# Tuning a minibinder against a hemerythrin-like protein

The target is a hemerythrin-like domain-containing protein from Chloroflexota.

Target sequence: MERDPRLRRLSEEHHHGLAFALRIERELPEADDEALGELYADLLRFWTRGLLPHFHTESECLLARLMRHTGPDDRRVRRLLRDHVGMEALVAWMRDNEGNPRARREALMLFGESLRSHIRWEERTFFEALQDTLKDEELDAAGGEIEERLPKPTRVPWEAD

Starting binder: MESLDEIIEKFVKKVKKKPGLSLKEIQKLYKDLFKEIKKSPKEYKKIFKDLFKKGKKVDFSKF

Predicted complex (target, then binder):
């Protein structure tokens, strides 16, 4: 199934999210403290450059429009908010607990699992709901806003400068 | 202590209080939600303590 062109930029970014979640899954079990620190530094770069702007774009451009159709009690509205708020809170918690490698390891594992689950749900449920519910002109407007907010990167979003 | 569900419910109630909110008004309420999250990191420590219980796989959708 081809993704609606007005949502495709977000699906492209989802590939980076799934790749990073897989990287966490593969690297974390064998990571010593140095590798853990490097993975965490990469997560913070990815978060700042990619994921946080991605989450705010989805909420402001798409969730806000969907919510006007469904009301705020819709389970998909609530889940998108819960997942985004939860992951933002988790990153904030990790920043406040940088002196605790065990807590960082557990939080990284949680973040990776949650990110993968969230992206899969967005592709299979949330984006389908948007395509079924939003009017064509609303998707056009949202698509333009998404392209303005999320230009294609020239390198992998967690790469050190 | 506020759970993640309680934080979301506060947002939901704010949207419901003003029927017919514009797109920009909903966007503002969303932005205010995240300002609140940044103010209260201690409250989220309790959430993550429960999430890190031994032997449990964590799923944010079950917050």
């Amino acid at each position: 199934m081809e993704r609606d062109p007005r949502l495709r930029r977000l699906s492209e970014e989802h590939h980076h999210g799934l790749a990073f979640a897989l990287r966490i899954e593969r690297e974390l079990p064998e990571a010593d403290d140095e590798a853990l620190g490097e993975l965490y530094a990469d997560l913070l770069r990815f978060w700042t450059r990619g994921l946080l702007p991605h989450f705010h774009t989805e909420s402001e451009c798409l969730l806000a429009r969907l919510m006007r159709h469904t009301g705020p009690d819709d389970r998909r509205v609530r889940r998108l908010l819960r997942d985004h708020v939860g992951m933002e809170a988790l990153v904030a918690w990790m920043r406040d607990n940088e002196g605790n490698p065990r807590a960082r390891r557990e939080a990284l594992m949680l973040f990776g699992e949650s990110l993968r689950s969230h992206i899969r749900w967005e592709e299979r449920t949330f984006f389908e709901a948007l395509q079924d519910t939003l009017k064509d002109e609303e998707l056009d407007a949202a698509g333009g806003e998404i392209e303005e907010r999320l230009p294609k990167p020239t390198r992998v979003p967690w790469e050190a400068d | 202590m506020e759970s993640l569900d309680e934080i979301i419910e506060k947002f939901v109630k704010k949207v419901k209080k003003k029927p017919g909110l514009s797109l920009k008004e909903i966007q503002k309420l969303y932005k205010d939600l995240f300002k609140e999250i940044k103010k209260s990191p201690k409250e989220y420590k309790k959430i993550f303590k429960d999430l890190f219980k031994k032997g449990k796989k964590v799923d944010f959708s079950k917050f």

All structures and binding effects described here are predicted by computation, not measured at the bench.

## Mutant 1

The binder's substitutions are leucine 4 to methionine, glutamate 9 to asparagine, phenylalanine 11 to leucine and phenylalanine 63 to methionine. On the target, Leu4 touches Arg82, Val85 and Gly86, Glu9 pairs with Arg78, Phe11 covers Met67 and Leu81, and Phe63 meets Arg82.

Predicted affinity is essentially unchanged, so the starting design remains the incumbent, the best so far. Met4 loses Val85, Leu11 loses Met67 and Met63 disengages, while Asn9 hydrogen-bonds to Arg78. A new salt bridge from binder Asp5 to Arg78 may compensate.

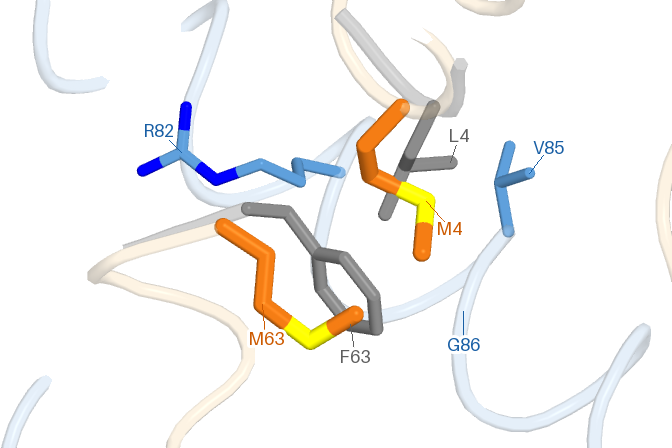
Leucine 4 and phenylalanine 63 to methionine near target Arg82, Val85 and Gly86, with old side chains gray, new ones orange and target residues blue. Dashes in these pictures mark polar contacts in a single prediction; the text counts only contacts that most of the models share.

## Mutant 2

This mutant takes glutamine 27 to tyrosine, phenylalanine 34 to arginine, aspartate 59 to asparagine and serine 61 to leucine. In helix 2, Gln27 hydrogen-bonds to target Glu60's backbone and Phe34 rests on target His56, Val85 and Glu88. In the tail, Asp59 is free and Ser61 makes a backbone hydrogen bond with target Arg82.

It scores far below the incumbent. Both hydrogen bonds disappear. Arg34 bonds to His56 and Glu88 but leaves Val85, suggesting that polar pairing poorly replaces nonpolar packing here.

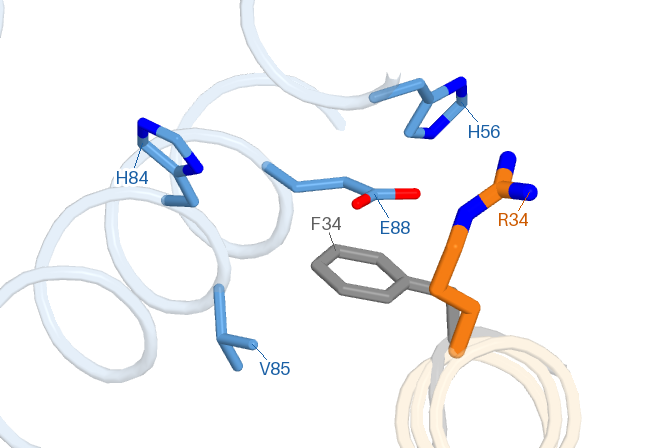
Phenylalanine 34 to arginine, beside target His56, Val85 and Glu88.

## Mutant 3

Here leucine 21 goes to isoleucine, tyrosine 30 to arginine, leucine 33 to alanine and phenylalanine 52 to threonine. Leu21 has a backbone hydrogen bond with target Arg68, and Leu33 grazes target Val85. Tyr30 spans target His56, Ser59, Glu60 and Leu81, and Phe52 spans target Trp93, Glu106, Ala107 and Leu110.

The modelled interaction gets much weaker. The binder shifts, Arg30 pairs with target Glu88 but abandons Leu81, and Thr52 hardly reaches the target. Removing two broadly packed rings is the likely cost.

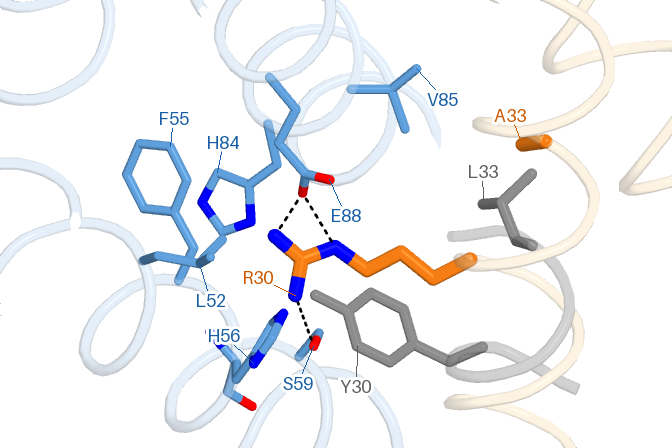
Tyrosine 30 to arginine and leucine 33 to alanine, near target His56, Val85 and Glu88.

## Mutant 4

The substitutions are lysine 14 to arginine, leucine 23 to phenylalanine, glutamine 27 to glutamate and isoleucine 37 to leucine. Lys14 has no steady partner. Leu23 lies against target Ala64 and Arg65, Gln27 against target Glu60, and Ile37 against target Val85.

The set is predicted to destabilize the complex greatly. Glu27 puts a negative charge beside Glu60, and repulsion may help explain why the binder moves and its Tyr30 loses target His56.

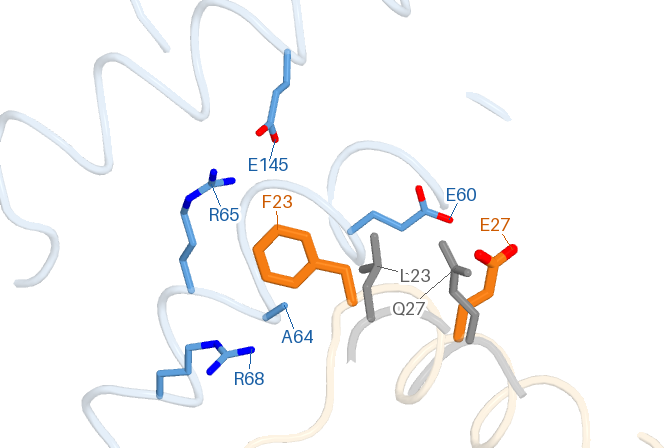
Leucine 23 to phenylalanine and glutamine 27 to glutamate near target Glu60, Ala64 and Arg65, with the old binder overlaid on the new pose.

## Mutant 5

Leucine 4 changes to valine, aspartate 5 to tryptophan, valine 12 to methionine and proline 41 to asparagine. In helix 1, Leu4 and Asp5 both engage target Arg82, the latter through a salt bridge, and Val12 touches target Pro72 and Arg78. Pro41 skims target Asp96.

Predicted affinity is far lower. Met12 adds target Leu81, but binder Ile8 loses it. Val4 makes little contact and Trp5 cannot pair with a charge, so a loosened grip around Arg82 probably contributes.

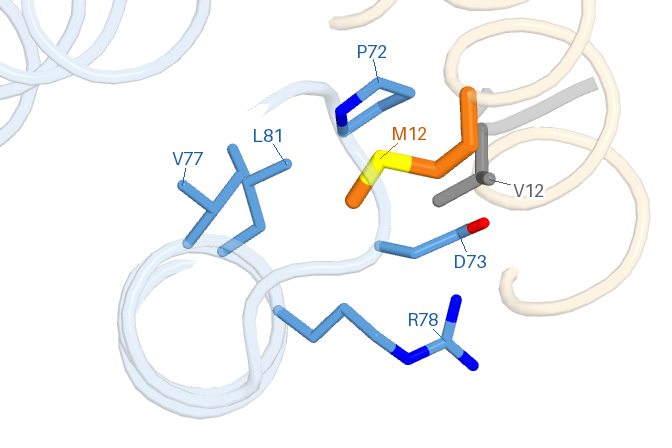
Valine 12 to methionine, among target Pro72, Arg78 and Leu81.

## Mutant 6

This mutant combines glutamate 9 to methionine, phenylalanine 11 to methionine, phenylalanine 34 to histidine and phenylalanine 52 to glutamate. On the target, Glu9 pairs with Arg78, Phe11 covers Met67 and Leu81, Phe34 reaches Val85, and Phe52 lies by Trp93.

It scores well below the incumbent. Met11 keeps both partners, but Met9 forfeits the salt bridge, His34 leaves Val85, and Glu52 makes no lasting contact. A carboxylate seems ill suited to a largely nonpolar patch bordered by target Glu106.

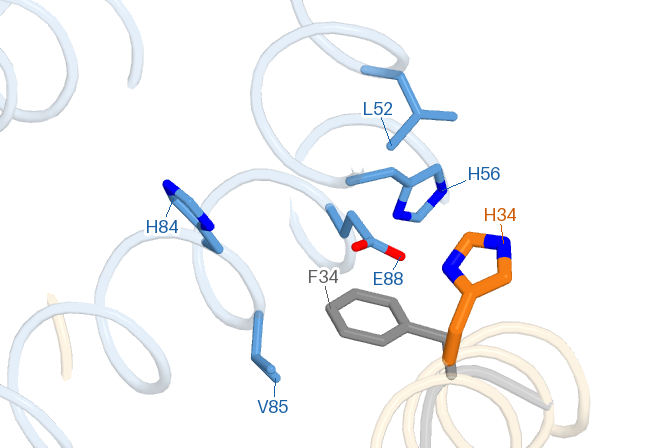
Phenylalanine 34 to histidine, near target Leu52, His56 and Glu88.

## Mutant 7

Glutamate 9 goes to isoleucine, phenylalanine 11 to tryptophan, valine 12 to glutamate and isoleucine 37 to proline. The original residues contact target Arg78, Met67, Pro72 and Val85, respectively, among others.

The modelled interaction weakens drastically. No reliable binding arrangement emerges, so contacts cannot explain the result. Proline may disrupt helix 2, and Glu12 brings charge to a packing position.

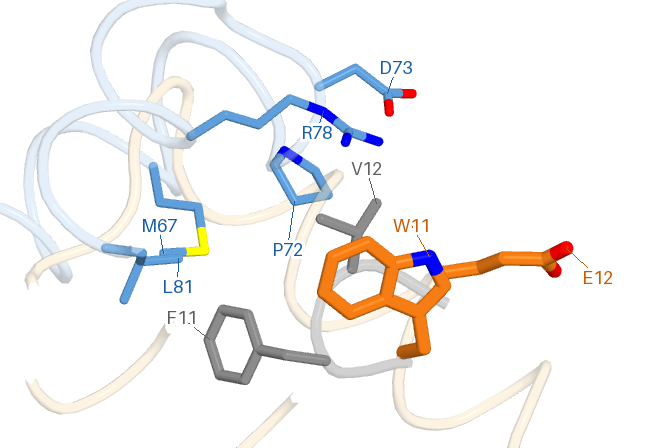
Phenylalanine 11 to tryptophan and valine 12 to glutamate, overlaid on the earlier pose near target Met67, Pro72 and Leu81.

## Mutant 8

The only substitution is phenylalanine 48 to valine. Phe48, in helix 3, sits against target Ala89, Leu90 and Trp93.

It is predicted to stabilize the complex, and this mutant becomes the incumbent. Val48 keeps all three partners. Binder Tyr44 now reaches target Trp93 and hydrogen-bonds to Asp96, and binder Leu51 gains target Leu90, although two contacts elsewhere lapse. The smaller side chain probably lets its neighbors settle closer.

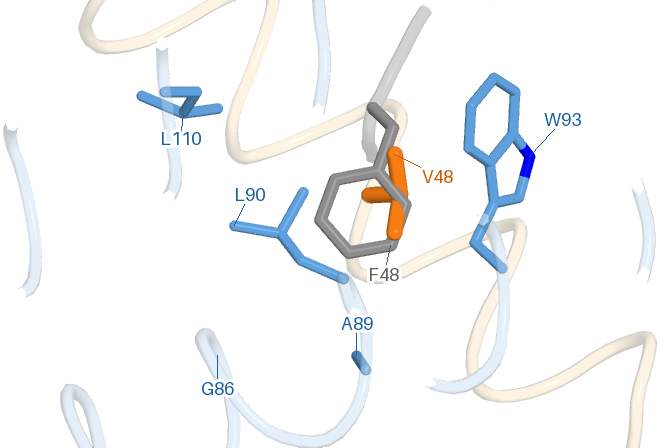
Phenylalanine 48 to valine, against target Ala89, Leu90 and Trp93.

## Mutant 9

With Val48 retained, phenylalanine 11 changes to glutamate, isoleucine 26 to tryptophan, leucine 33 to valine and tyrosine 44 to tryptophan. Phe11 and Ile26 share target Met67, Leu33 brushes target Val85, and Tyr44 lies along the target from Ala89 to Asp96.

Predicted affinity drops steeply. The binder's placement is too uncertain to read contacts from. Charge at position 11 and crowding by the tryptophans are plausible causes.

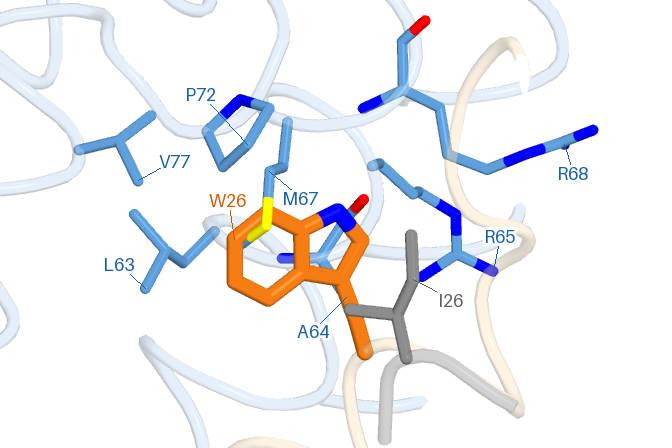
Isoleucine 26 to tryptophan, overlaid on the earlier pose near target Ala64, Met67 and Arg68.

## Mutant 10

The substitutions are isoleucine 37 to methionine, lysine 38 to glutamate, tyrosine 44 to phenylalanine and lysine 56 to glutamate. Ile37 touches target Val85, and Tyr44 hydrogen-bonds to target Asp96. Lys38 only skims target Glu88, as Lys56 does Leu110 and Glu113.

The mutant scores level with the incumbent, which stays. Met37 preserves the Val85 contact. Phe44 lacks the hydroxyl for bonding to Asp96, but binder Lys45 forms a salt bridge there, perhaps offsetting the loss.

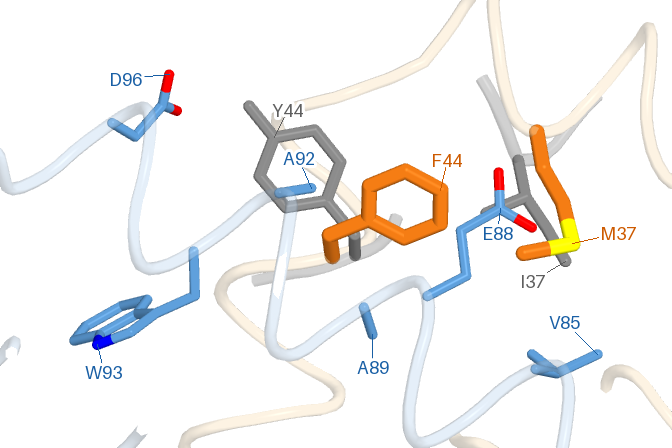
Tyrosine 44 to phenylalanine and isoleucine 37 to methionine, near target Val85, Ala89 and Asp96.

## Mutant 11

Glutamate 2 goes to aspartate, isoleucine 26 to leucine, lysine 31 to arginine and tyrosine 44 to histidine. Glu2 is unengaged. On the target, Ile26 touches Ala64, Met67 and Arg68, Lys31 rests on Glu60, currently without a salt bridge, and Tyr44 contacts Ala89, Ala92, Trp93 and Asp96.

The modelled interaction gets stronger, and all four substitutions pass into the new incumbent. Asp2 forms a salt bridge with Arg82 of the target, and Arg31 forms one with Glu60. Leu26 keeps its partners, while His44 retains Ala92 and the hydrogen bond to Asp96. The added charge pairs may explain the gain, though no substitution is tested alone.

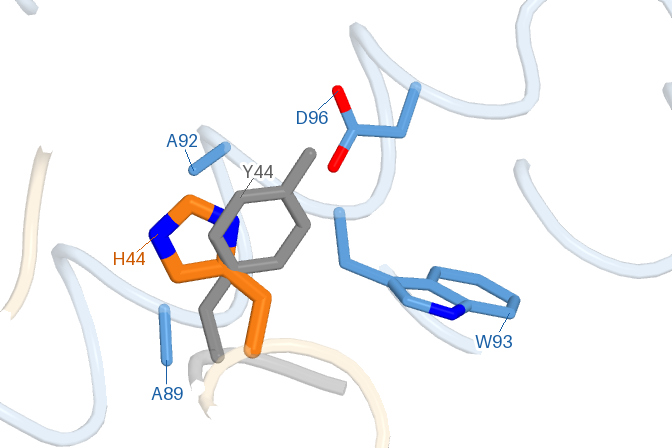
Tyrosine 44 to histidine, beside target Ala92 and Asp96.

## Mutant 12

Leucine 33 changes to isoleucine, and leucine 51, lysine 56 and aspartate 59 each to proline. Leu51 contacts target Gly86 and Leu90. Leu33 grazes target Leu81 and Val85, Lys56 grazes target Glu106, and Asp59 is free.

This combination is predicted to destabilize the complex severely. Pro51 loses both partners, despite gains in the tail. Proline cannot donate a backbone hydrogen bond, so two in helix 3 probably distort it.

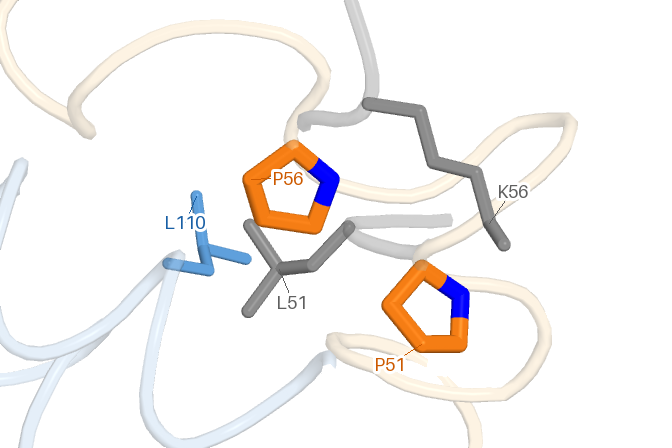
Leucine 51 and lysine 56 to proline near target Leu110, with the old binder overlaid on the new pose.

## Mutant 13

The single substitution is phenylalanine 63 to valine. In the incumbent, this terminal residue has no steady target partner.

Predicted affinity holds about even, and Phe63 stays. Val63 is equally unengaged, suggesting that this position contributes little.

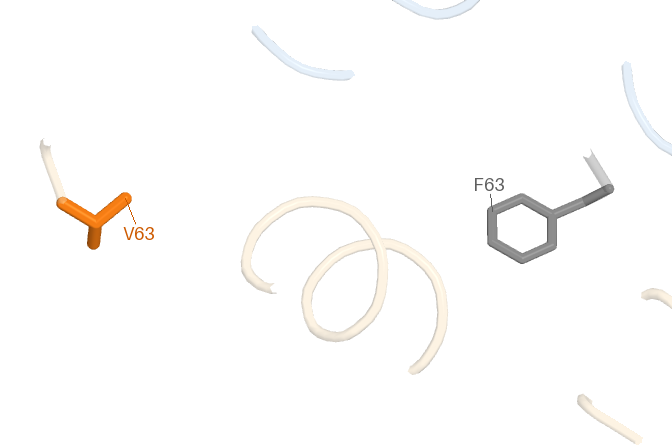
Phenylalanine 63 to valine, with the old binder overlaid on the new pose and no target residue close enough to draw.

## Mutant 14

Lysine 62 to glutamate reverses the charge of a tail residue that makes no lasting target contact.

The modelled interaction is about as strong as before, and the incumbent stands. Glu62 does form a salt bridge with target Arg102, but an exposed pair on a presumably flexible tail may be worth little.

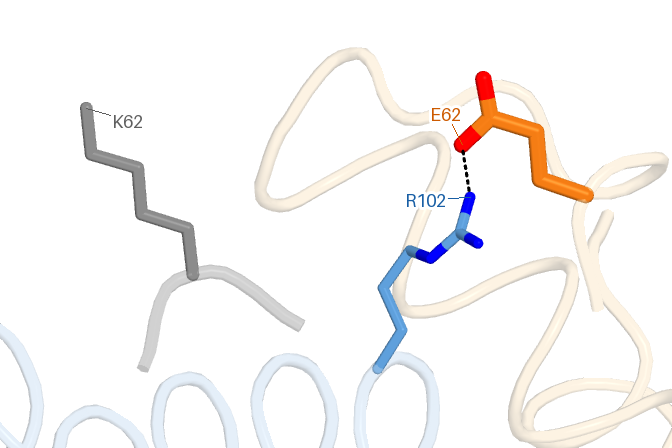
Lysine 62 to glutamate near target Arg102, with the old binder overlaid on the new pose.

## Mutant 15

This mutant takes leucine 26 to isoleucine, lysine 45 to tyrosine, isoleucine 47 to alanine and phenylalanine 63 to glutamate. On the target, Leu26 touches Ala64, Met67 and Arg68, Lys45 brushes Trp93, and Ile47 meets Ala89. Phe63 is free.

It scores below the incumbent. Ile26 keeps the same partners and Tyr45 settles against Trp93, but Ala47 no longer reaches Ala89. That gap may matter, as may subtler packing at position 26.

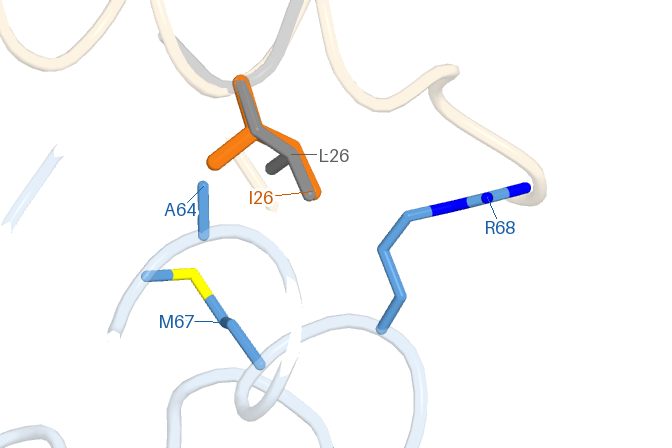
Leucine 26 to isoleucine, beside target Ala64, Met67 and Arg68.

## Mutant 16

Leucine 23 goes to phenylalanine, glutamine 27 to valine, arginine 31 to threonine and phenylalanine 52 to tyrosine. Leu23 touches target Ala64 and Arg65, Gln27 and Arg31 both bond to target Glu60, and Phe52 covers the target patch around Trp93.

Predicted affinity is much lower. Both polar links to Glu60 vanish, Tyr52 loses target Trp93 and Ala107, and binder Leu26 loses Ala64 and Met67. The damage probably comes from several sites.

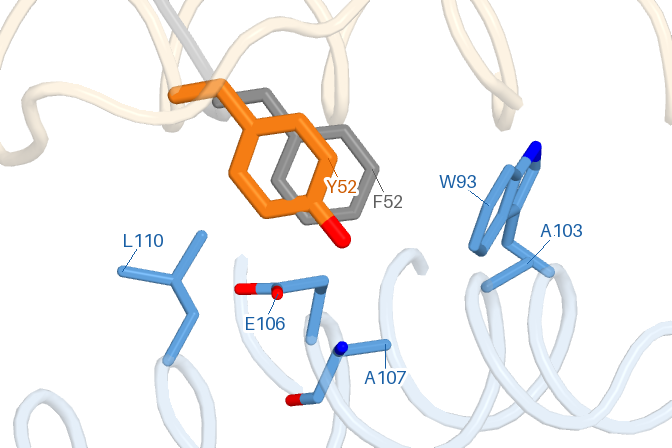
Phenylalanine 52 to tyrosine, near target Trp93, Glu106, Ala107 and Leu110.

## Mutant 17

The substitutions are aspartate 5 to serine, phenylalanine 11 to lysine, leucine 26 to aspartate and arginine 31 to tyrosine. Asp5 and Arg31 pair with target Arg82 and Glu60, respectively, while Phe11 and Leu26 both lie against target Met67.

The modelled interaction becomes far weaker. The binder shifts, both salt bridges break, and Lys11 disengages. Asp26 pairs with target Arg68, which apparently cannot repay the lost bridges and nonpolar packing.

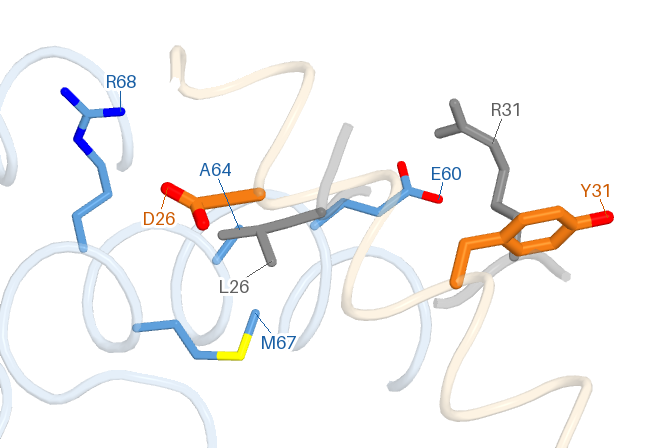
Leucine 26 to aspartate and arginine 31 to tyrosine, near target Glu60, Met67 and Arg68.

## The final design

Mutant 11 is the best overall, with a confidently modelled interface and a predicted affinity far above that of the start. It carries Asp2, Leu26, Arg31, His44 and Val48.

Final binder: MDSLDEIIEKFVKKVKKKPGLSLKELQKLYRDLFKEIKKSPKEHKKIVKDLFKKGKKVDFSKF

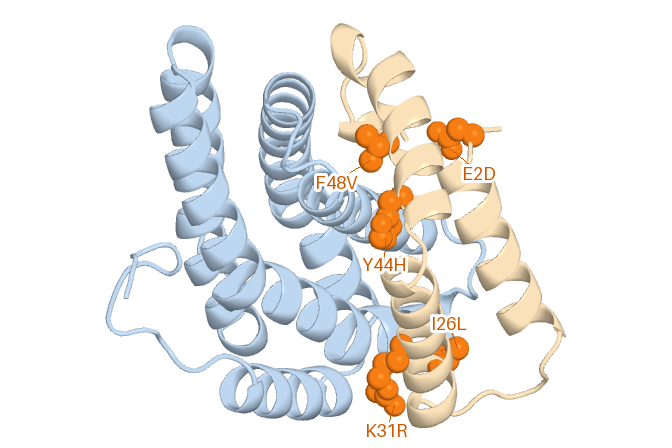
The final complex, with the target pale blue, the binder pale orange and side chains that differ from the start as orange spheres.

## What this target wants

The predictions favor nonpolar packing from all three binder helices, although most positions were changed only in groups. Binder Leu4, Ile8, Phe11, Val12 and Leu26 cover the target surface around Met67, Pro72, Leu81 and Val85. Tyr30 and Phe34 lay aromatic rings against target His56. Ile47, Val48, Leu51 and Phe52 cover the region of target Ala89, Leu90, Trp93 and Leu110. The clearest single lesson is that valine suits position 48 better than phenylalanine.

Around this packing, the models favor complementary polar groups: acids at binder positions 2 and 5 for target Arg82, an acid or amide at 9 for Arg78, Gln27 and Arg31 for Glu60, and a hydrogen-bond donor at or beside 44 for Asp96. Tail positions 62 and 63 appear to matter little.

The predictions argue against charges at binder packing positions 11, 12, 26, 30, 34 and 52, an acid facing target Glu60, and prolines within the helices. Every mutant that replaces Phe52 scores far lower, so the models favor keeping it.